Interviewer: What is the target, and where does the binder sit?

Designer: The target is a bacterial GTP cyclohydrolase, and the binder is a 116-residue nanobody modelled against a mostly helical patch, with a strand and a loop alongside. All structures and binding effects described here are computed predictions, not laboratory measurements.

Interviewer: The target sequence is: MFLVLTTYAKGMEEVDKFLPAHSAFLDKYYAQKKIIFSGRRNPRVGGAILFRVETEDEVKAILAEDPFRVNGITECEYYEIIPTKYDEEFAGFLPSRRRTLAVRKGGA

The starting nanobody, numbered sequentially rather than by an antibody scheme, is: EVQLQASGGGLVQAGGSLRLSCAASRSLSDFYYMGWYRQAPGKQRELVASIFDDGTINYPDSVKGRFAISRDNAENTVYLQMNSLKPEDTAVYYCNTGAYGEGTFWGQGTQVTVSS

Folding the sequences together gives this model.
């Protein structure tokens, strides 16, 4: 499971220009069950996306399609999260418990 | 499910004014975001105005000081007041919203034509 924190590298005019396209990109991956949630950070400096995928390489491949990434709108920080405790209603969002190859790359 | 009905477009002379309306099928409190966009033939769609649930508003420099976005929560309607219109403002205007937990929705376009 991966949490991505995004930070805007451009002004809000540029962010809002691409916001509908970014939302359509999110809808694509919600339909594939690869995104659990996404949200605006408060104050409005960026966002957060929680991915239901096994590898950072897959997260990076998905985000390469993001209009915010394509247009240089966001900088991303990647955090692999190992869910150790959660509400019972969240259990259906958990990725496969069998992790064989995917690890967060060192130095982050 | 959100339906957006955009209206108020038409033909106007340069220097004139128009007010666009975007009526939503449900409460504006369901939306974290509403925006107006425009697309002229052969051009990319561009932001015209945006308003967030916290009242934050953004305009591109091309319309700042001439256009004003507002909302009427009682009528579930977002407005775009367009003043000092120029031929360069000629485009199809679209409203867009992001609904909490549901994603984004587009209204059908309304044509604005500014004659010189």
């Amino acid at each position: 499971m991966f949490l991505v924190l995004t930070t805007y590298a451009k002004g809000m005019e540029e962010v809002d220009k691409f916001l509908p396209a970014h939302s359509a990109f999110l809808d694509k991956y919600y339909a594939q069950k690869k995104i659990i949630f996404s949200g605006r950070r408060n104050p409005r400096v960026g966002g957060a996306i929680l991915f239901r995928v096994e590898t950072e390489d897959e997260v990076k491949a998905i985000l390469a399609e993001d209009p915010f990434r394509v247009n240089g709108i966001t900088e991303c920080e990647y955090y692999e999260i190992i869910p150790t405790k959660y509400d019972e209603e969240f259990a259906g969002f958990l990725p496969s418990r069998r992790r064989t190859l995917a690890v967060r790359k060192g130095g982050a | 499910e959100v339906q957006l009905q955009a209206s108020g477009g038409g033909l106007v002379q340069a220097g004139g004014s128009l007010r666009l309306s975007c009526a939503a099928s449900r409460s504006l409190s369901d939306f974290y975001y509403m925006g107006w966009y425009r697309q002229a033939p052969g051009k990319q769609r561009e932001l015209v105005a945006s308003i967030f649930d916290d009242g934050t508003i953004n305009y591109p420099d091309s319309v700042k000081g001439r256009f004003a976005i507002s909302r009427d929560n009682a009528e579930n309607t977002v407005y775009l007041q367009m003043n000092s219109l120029k031929p360069e403002d000629t485009a199809v205007y679209y409203c867009n919203t992001g609904a909490y937990g549901e994603g984004t929705f587009w209204g059908q376009g309304t044509q604005v034509t500014v004659s010189s």

What holds them together?

Designer: Target Asp16 accepts hydrogen bonds from Ser50 and Asn58 in the binder's CDR2 loop and, through its backbone, from framework Tyr37. Binder Tyr33 and Phe52 cover target Leu19, while Asp53 forms a salt bridge with target Arg40. Binder Tyr37, Asn96 and Trp106 surround target Pro20, and Thr104 in CDR3 hydrogen-bonds to target Ser23.

Interviewer: What happens when the nanobody gets Tyr32→Phe/Asp53→Glu/Thr104→Glu?

Designer: This mutant scores far below the start and cannot be placed reliably on the target. Tyr32 only grazes the surface, but Glu53 lengthens the side chain paired with target Arg40, and Glu104 puts a charge where threonine bonds to target Ser23. Either could spoil the fit.

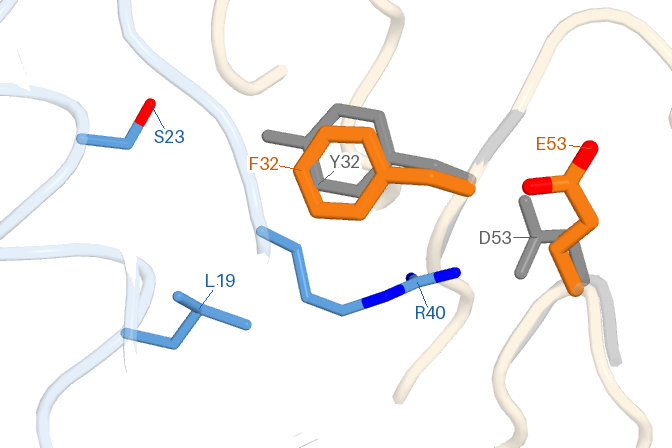
Tyr32→Phe and Asp53→Glu are overlaid on the earlier pose, with old side chains gray, new ones orange, and target Leu19, Ser23 and Arg40 blue. In every panel, a dashed line is a polar contact in that particular model; the text counts only contacts that most of the models share.

Interviewer: And Tyr32→Asp/Phe52→Gln/Asp53→Gln?

Designer: That is a large predicted loss, with no dependable binding geometry. Phe52 lies against target Asp16, Leu19, Arg40 and Arg44, and Asp53 complements the charge of Arg40. Neutral, polar glutamines probably replace neither role well.

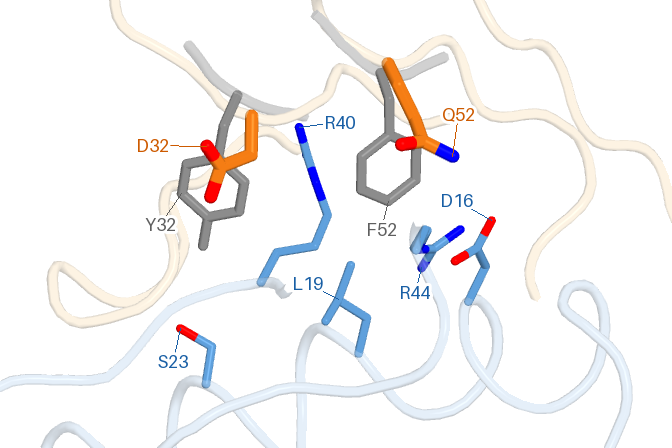
Phe52→Gln and Tyr32→Asp are overlaid on the earlier pose near target Leu19, Arg40 and Arg44.

Interviewer: What about Tyr33→Val/Asn96→Ile?

Designer: It is predicted to diminish binding sharply, and its placement is uncertain. Tyr33 rests on target Leu19, and Asn96 on target Pro20. Valine may be too short to replace the ring, though the branched isoleucine could also contribute.

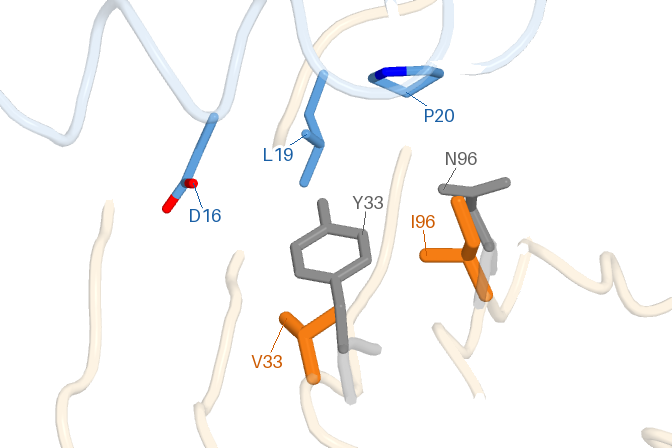
Tyr33→Val and Asn96→Ile appear with target Asp16, Leu19 and Pro20.

Interviewer: How does Tyr32→Trp/Tyr33→Lys fare?

Designer: It scores far below the start, without a trustworthy pose. Tryptophan adds bulk at the interface's edge, while flexible, charged lysine is presumably a poorer cover for target Leu19 than an aromatic ring.

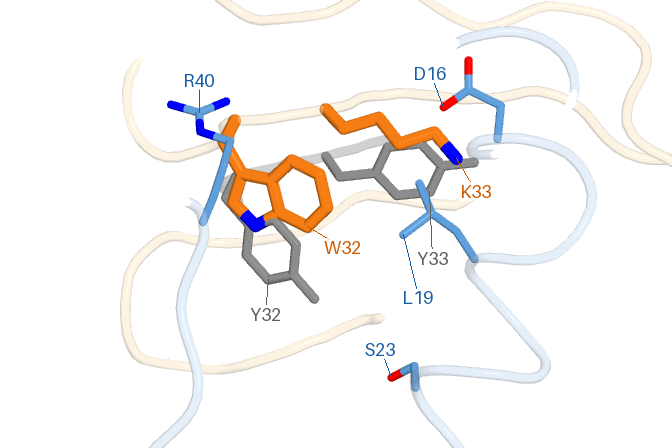
Tyr33→Lys and Tyr32→Trp are shown beside target Asp16, Leu19, Ser23 and Arg40.

Interviewer: What does Tyr32→Asp/Phe52→Leu do?

Designer: It gives a predicted loss. The smaller Leu52 keeps contact with target Arg44 but gives up the ring's contacts with Asp16, Leu19 and Arg40. Asp32 merely brushes target Arg40, forming no salt bridge. Reduced packing may matter, but neither edit is isolated.

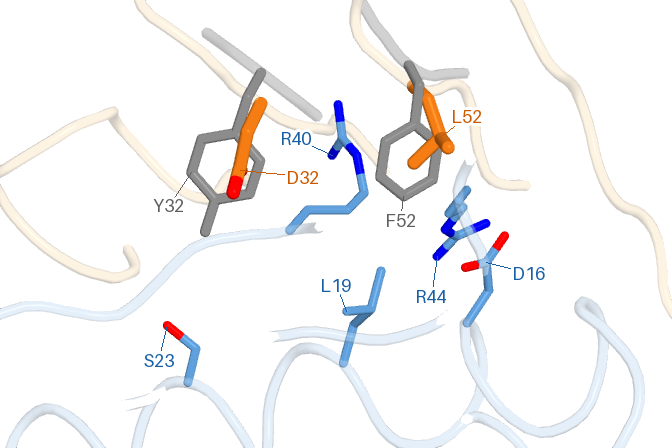
Phe52→Leu and Tyr32→Asp appear with target Asp16, Leu19, Arg40 and Arg44.

Interviewer: And Tyr32→Phe/Asn58→Ala?

Designer: The predicted loss is large, and the complex is poorly defined. Phe32 lacks only a peripheral hydroxyl, whereas Ala58 removes most of a side chain and its hydrogen bond to target Asp16. Losing that contact with nothing in return is a plausible cause.

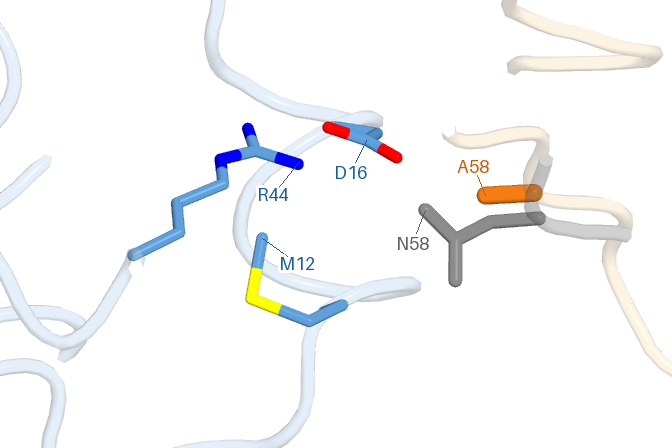
Asn58→Ala is shown with target Met12, Asp16 and Arg44.

Interviewer: What comes of Tyr32→Trp/Tyr33→Ile?

Designer: It scores far below the start, which remains the running best. No reliable pose emerges. Isoleucine is hydrophobic, so target Leu19 may need a ring's shape and reach as well, although Trp32 could be responsible too.

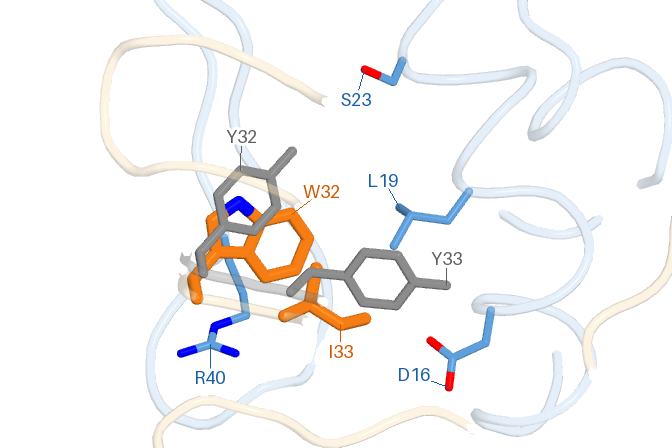
Tyr32→Trp and Tyr33→Ile appear beside target Asp16, Leu19, Ser23 and Arg40.

Interviewer: How about Phe52→Leu/Gly98→Leu?

Designer: This mutant is predicted to boost binding and becomes the running best. Gly98 in CDR3 has no consistent contact, but Leu98 reaches target Leu19 and Ser23. Leu52 stays against target Arg40 and Arg44 while releasing Asp16 and Leu19. Elsewhere, binder Tyr33 gains contact with target Asp16, and Asn58 meets target Met12 and bonds to its backbone. Since Leu52 also appears in a losing mutant, the hydrophobic cover from Leu98 is a tempting explanation, though unproven.

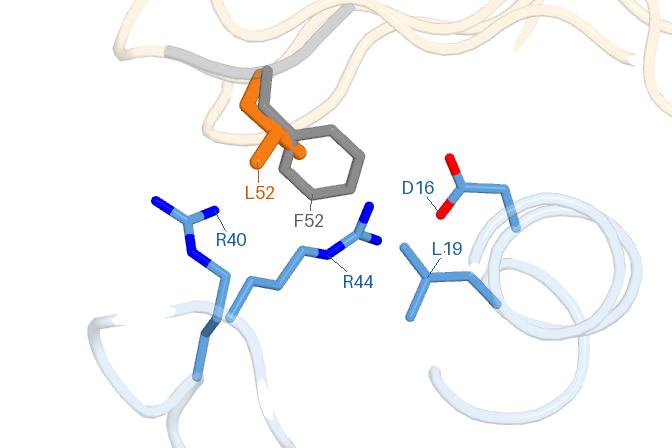
Phe52→Leu is shown with target Asp16, Leu19, Arg40 and Arg44.

Interviewer: With both leucines carried forward, what about Tyr33→Arg/Leu98→Ile?

Designer: That is a large predicted loss, with no settled placement. Both original residues touch target Leu19. Arginine brings charge to that nonpolar spot, and isoleucine branches closer to the backbone, so either may disrupt the packing.

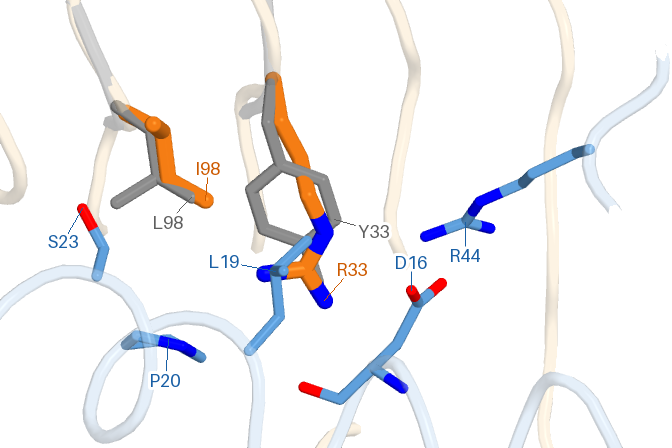
Tyr33→Arg and Leu98→Ile are overlaid on the earlier pose near target Asp16, Leu19 and Ser23.

Interviewer: And Tyr33→Gln/Ser50→Thr/Leu98→Trp?

Designer: It scores far below the running best, and its contacts are uncertain. Glutamine removes the ring over target Leu19, threonine adds a methyl beside the hydrogen bond to target Asp16, and tryptophan may overfill the space by target Ser23.

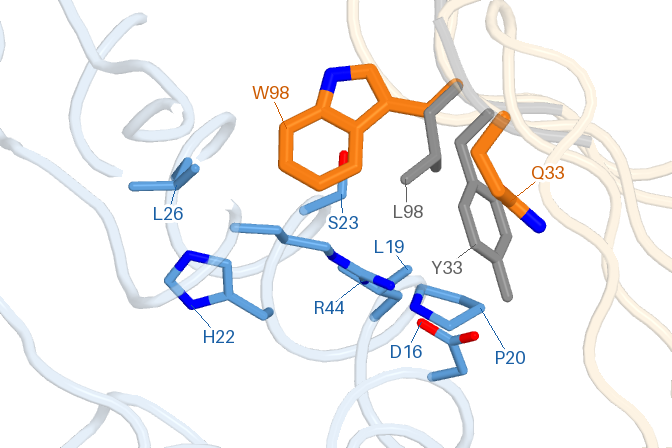
Leu98→Trp and Tyr33→Gln appear with target Asp16, Leu19, Pro20 and Ser23.

Interviewer: What does Ser50→Asn/Asp53→Glu do?

Designer: It is predicted to diminish binding greatly, leaving no credible pose. Both edits keep the polar character but lengthen the side chain. This suggests that the hydrogen bond to target Asp16, the salt bridge to target Arg40, or both depend on exact reach.

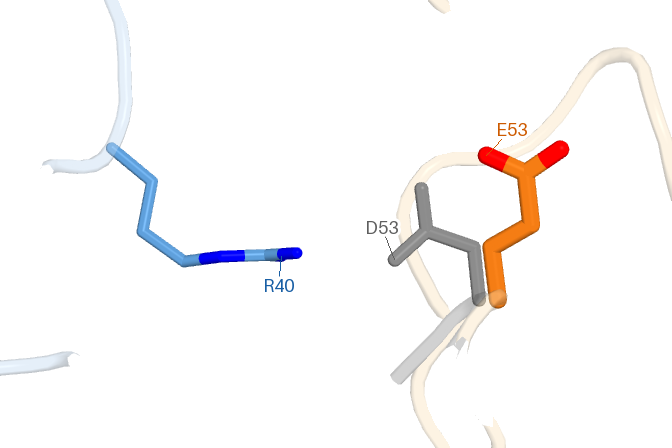
Asp53→Glu is overlaid on the earlier pose beside target Arg40.

Interviewer: How does Asp54→Asn/Leu98→Phe/Glu102→Ser fare?

Designer: It scores far below the running best and cannot be positioned with confidence. Asn54 removes a negative charge near target Arg40, and rigid Phe98 may fit target Leu19 and Ser23 less well than leucine. Glu102 has no stable contact to lose.

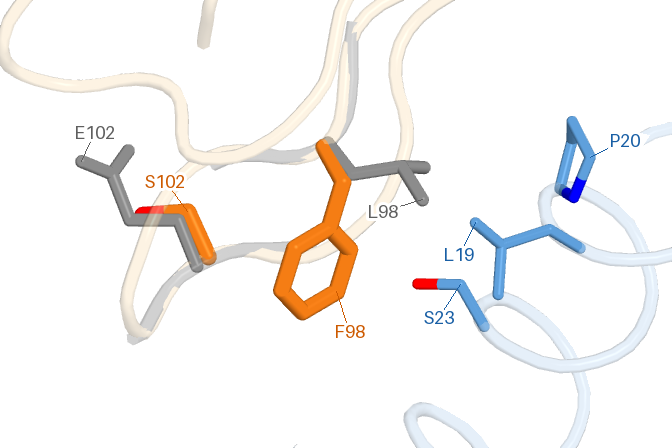
Leu98→Phe and Glu102→Ser are overlaid on the earlier pose with target Leu19, Pro20 and Ser23.

Interviewer: What about Tyr32→Phe/Tyr33→Trp/Asn96→Ile?

Designer: That is a predicted loss. Phe32 stays peripheral, while Trp33 keeps tyrosine's contacts, bonds to target Asp16 and reaches Pro20. Binder Tyr37 and Ser50 also gain interactions. However, binder Ile96 and Trp106 no longer hold target Pro20, and Asn58 loses its bond to the target Met12 backbone. The larger ring may shift its neighbours, or Ile96 may simply fit poorly.

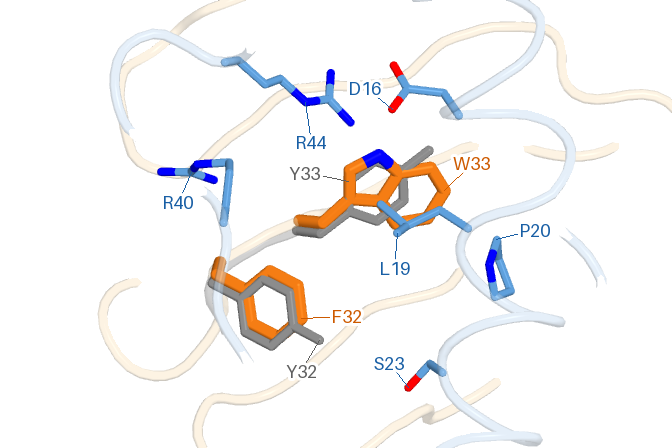
Tyr33→Trp and Tyr32→Phe appear with target Asp16, Leu19, Pro20 and Arg40.

Interviewer: And Leu52→Trp/Asp53→Tyr/Thr104→Trp?

Designer: The predicted loss is large, and the pose is unresolved. Tyr53 cannot form the salt bridge to target Arg40. The tryptophans may also crowd the surface where Leu52 meets the target's arginines and Thr104 bonds to target Ser23.

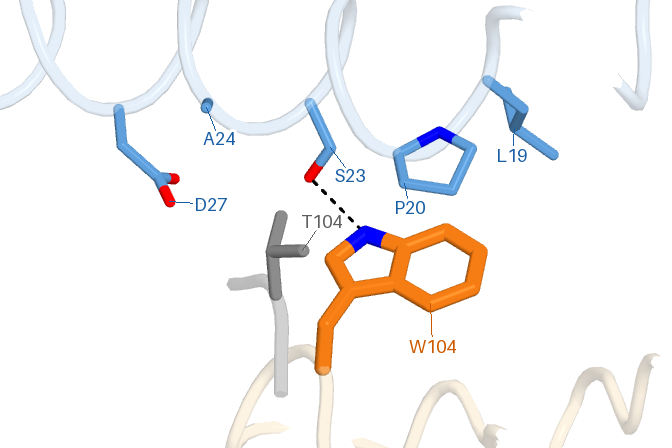
Thr104→Trp is shown beside target Pro20, Ser23, Ala24 and Asp27.

Interviewer: What comes of Tyr100→Phe/Glu102→Gly/Thr104→Asn?

Designer: It scores above the running best, so all three CDR3 edits carry forward. Asn104 bonds to the backbone of target Pro20, replacing threonine's bond to Ser23. Binder Leu98 now also touches Pro20, and Ser50 settles against target Asp16. Positions 100 and 102 lack persistent contacts before and after, so any contribution from them is probably indirect.

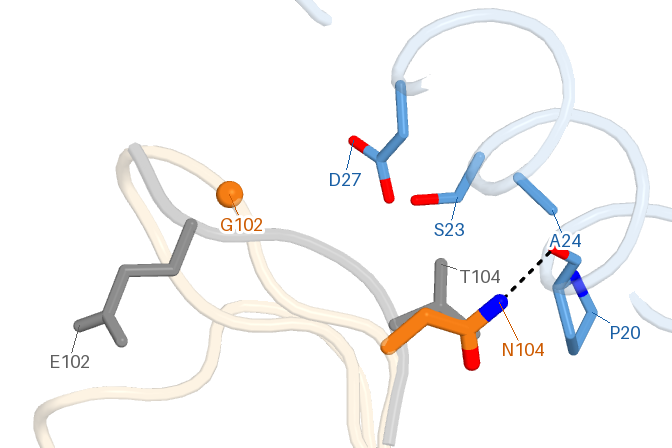
Thr104→Asn and Glu102→Gly appear with target Pro20, Ser23, Ala24 and Asp27.

Interviewer: How about Met34→Ser/Asn104→Gly?

Designer: It is a predicted gain and the new running best. The contacts do not explain it: neither residue at binder position 34 engages the target, and Gly104 gives up the bond to target Pro20 while only skimming Asp27. A change in loop shape is possible.

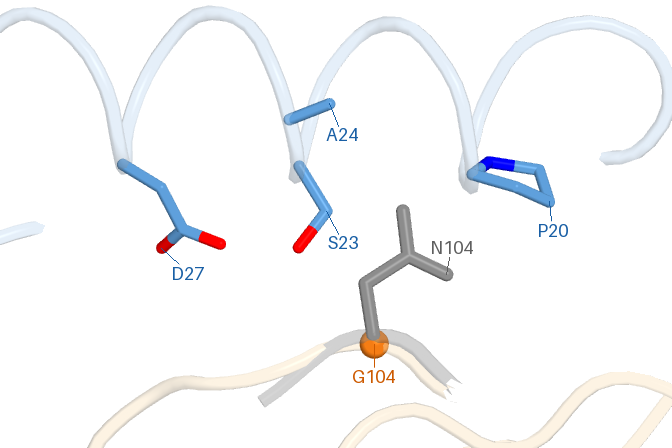
Asn104→Gly is shown with target Pro20, Ser23, Ala24 and Asp27.

Interviewer: What does Tyr33→Phe/Asn58→Tyr/Gly102→Arg do?

Designer: It is predicted to boost binding, and all three edits are kept. Phe33 still covers target Asp16 and Leu19, so the hydroxyl seems dispensable. Tyr58 gives up asparagine's hydrogen bonds and lies across target Met12 and Glu13. Arg102 reaches target Tyr30, despite the nearby positive charge of Lys33. Binder Asp54 also gains a salt bridge to target Arg40, and the Gly103 backbone bonds to target Asp27. No single edit can take the credit.

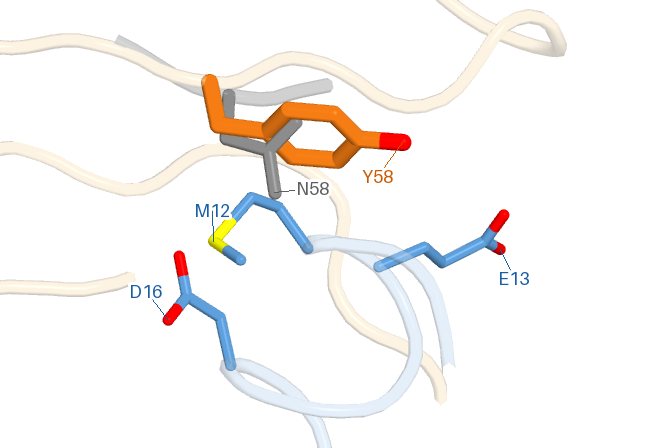
Asn58→Tyr appears beside target Met12, Glu13 and Asp16.

Interviewer: And Leu98→Gly/Arg102→Glu?

Designer: It scores far below the running best, with no dependable pose. Glycine removes the side chain covering target Leu19, Pro20 and Ser23, while glutamate may forfeit the contact with target Tyr30 and repel Asp27. Both are starting residues, so their suitability apparently depends on the surrounding sequence.

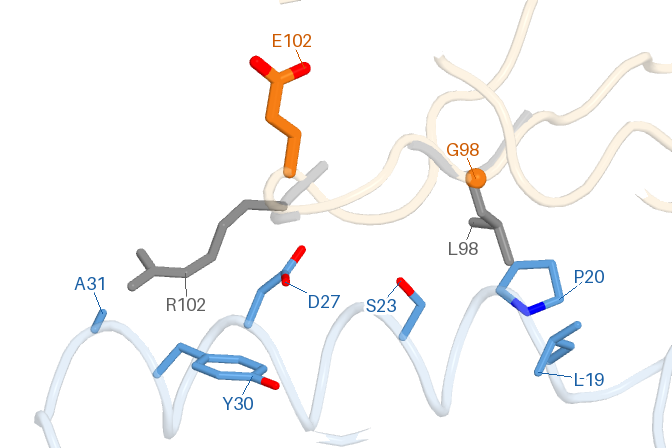
Arg102→Glu and Leu98→Gly are overlaid on the earlier pose near target Leu19, Pro20, Asp27 and Tyr30.

Interviewer: Which design is best overall?

Designer: The one carrying Tyr33→Phe/Met34→Ser/Phe52→Leu/Asn58→Tyr/Gly98→Leu/Tyr100→Phe/Glu102→Arg/Thr104→Gly. It scores far above the start, with a confidently modelled interface.

Its sequence is: EVQLQASGGGLVQAGGSLRLSCAASRSLSDFYFSGWYRQAPGKQRELVASILDDGTIYYPDSVKGRFAISRDNAENTVYLQMNSLKPEDTAVYYCNTLAFGRGGFWGQGTQVTVSS

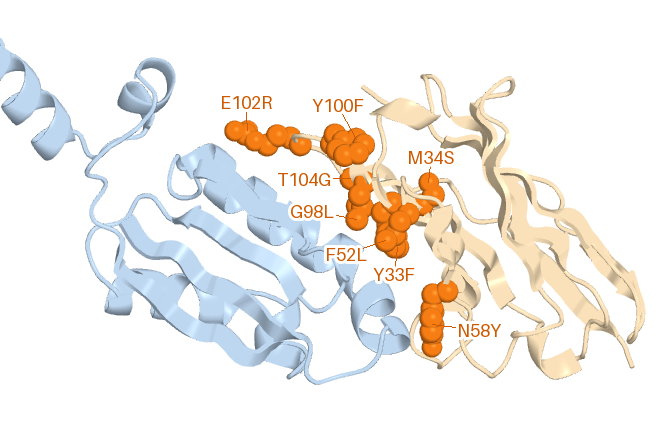
The whole final complex shows the target in pale blue, the binder in pale orange, and side chains that differ from the start as orange spheres.

Interviewer: What does this target want from a binder?

Designer: Because the edits come in groups, each preference is an inference. The predictions favor hydrophobic cover over target Leu19 and Pro20, from phenylalanine or tyrosine at binder position 33 and leucine at 98, supported by Tyr37, Asn96 and Trp106. They also favor short polar partners: Ser50 for target Asp16, and Asp53 and Asp54 for target Arg40, with Leu52 against the target's arginines.

At the edges, they favor Tyr58 over target Met12 and Glu13, Arg102 against target Tyr30, and a small neutral residue such as glycine at 104. They argue against charged or nonaromatic residues at 33, longer side chains at 50 and 53, removing the acids near target Arg40, replacing Leu98, and bulk or negative charge at 104.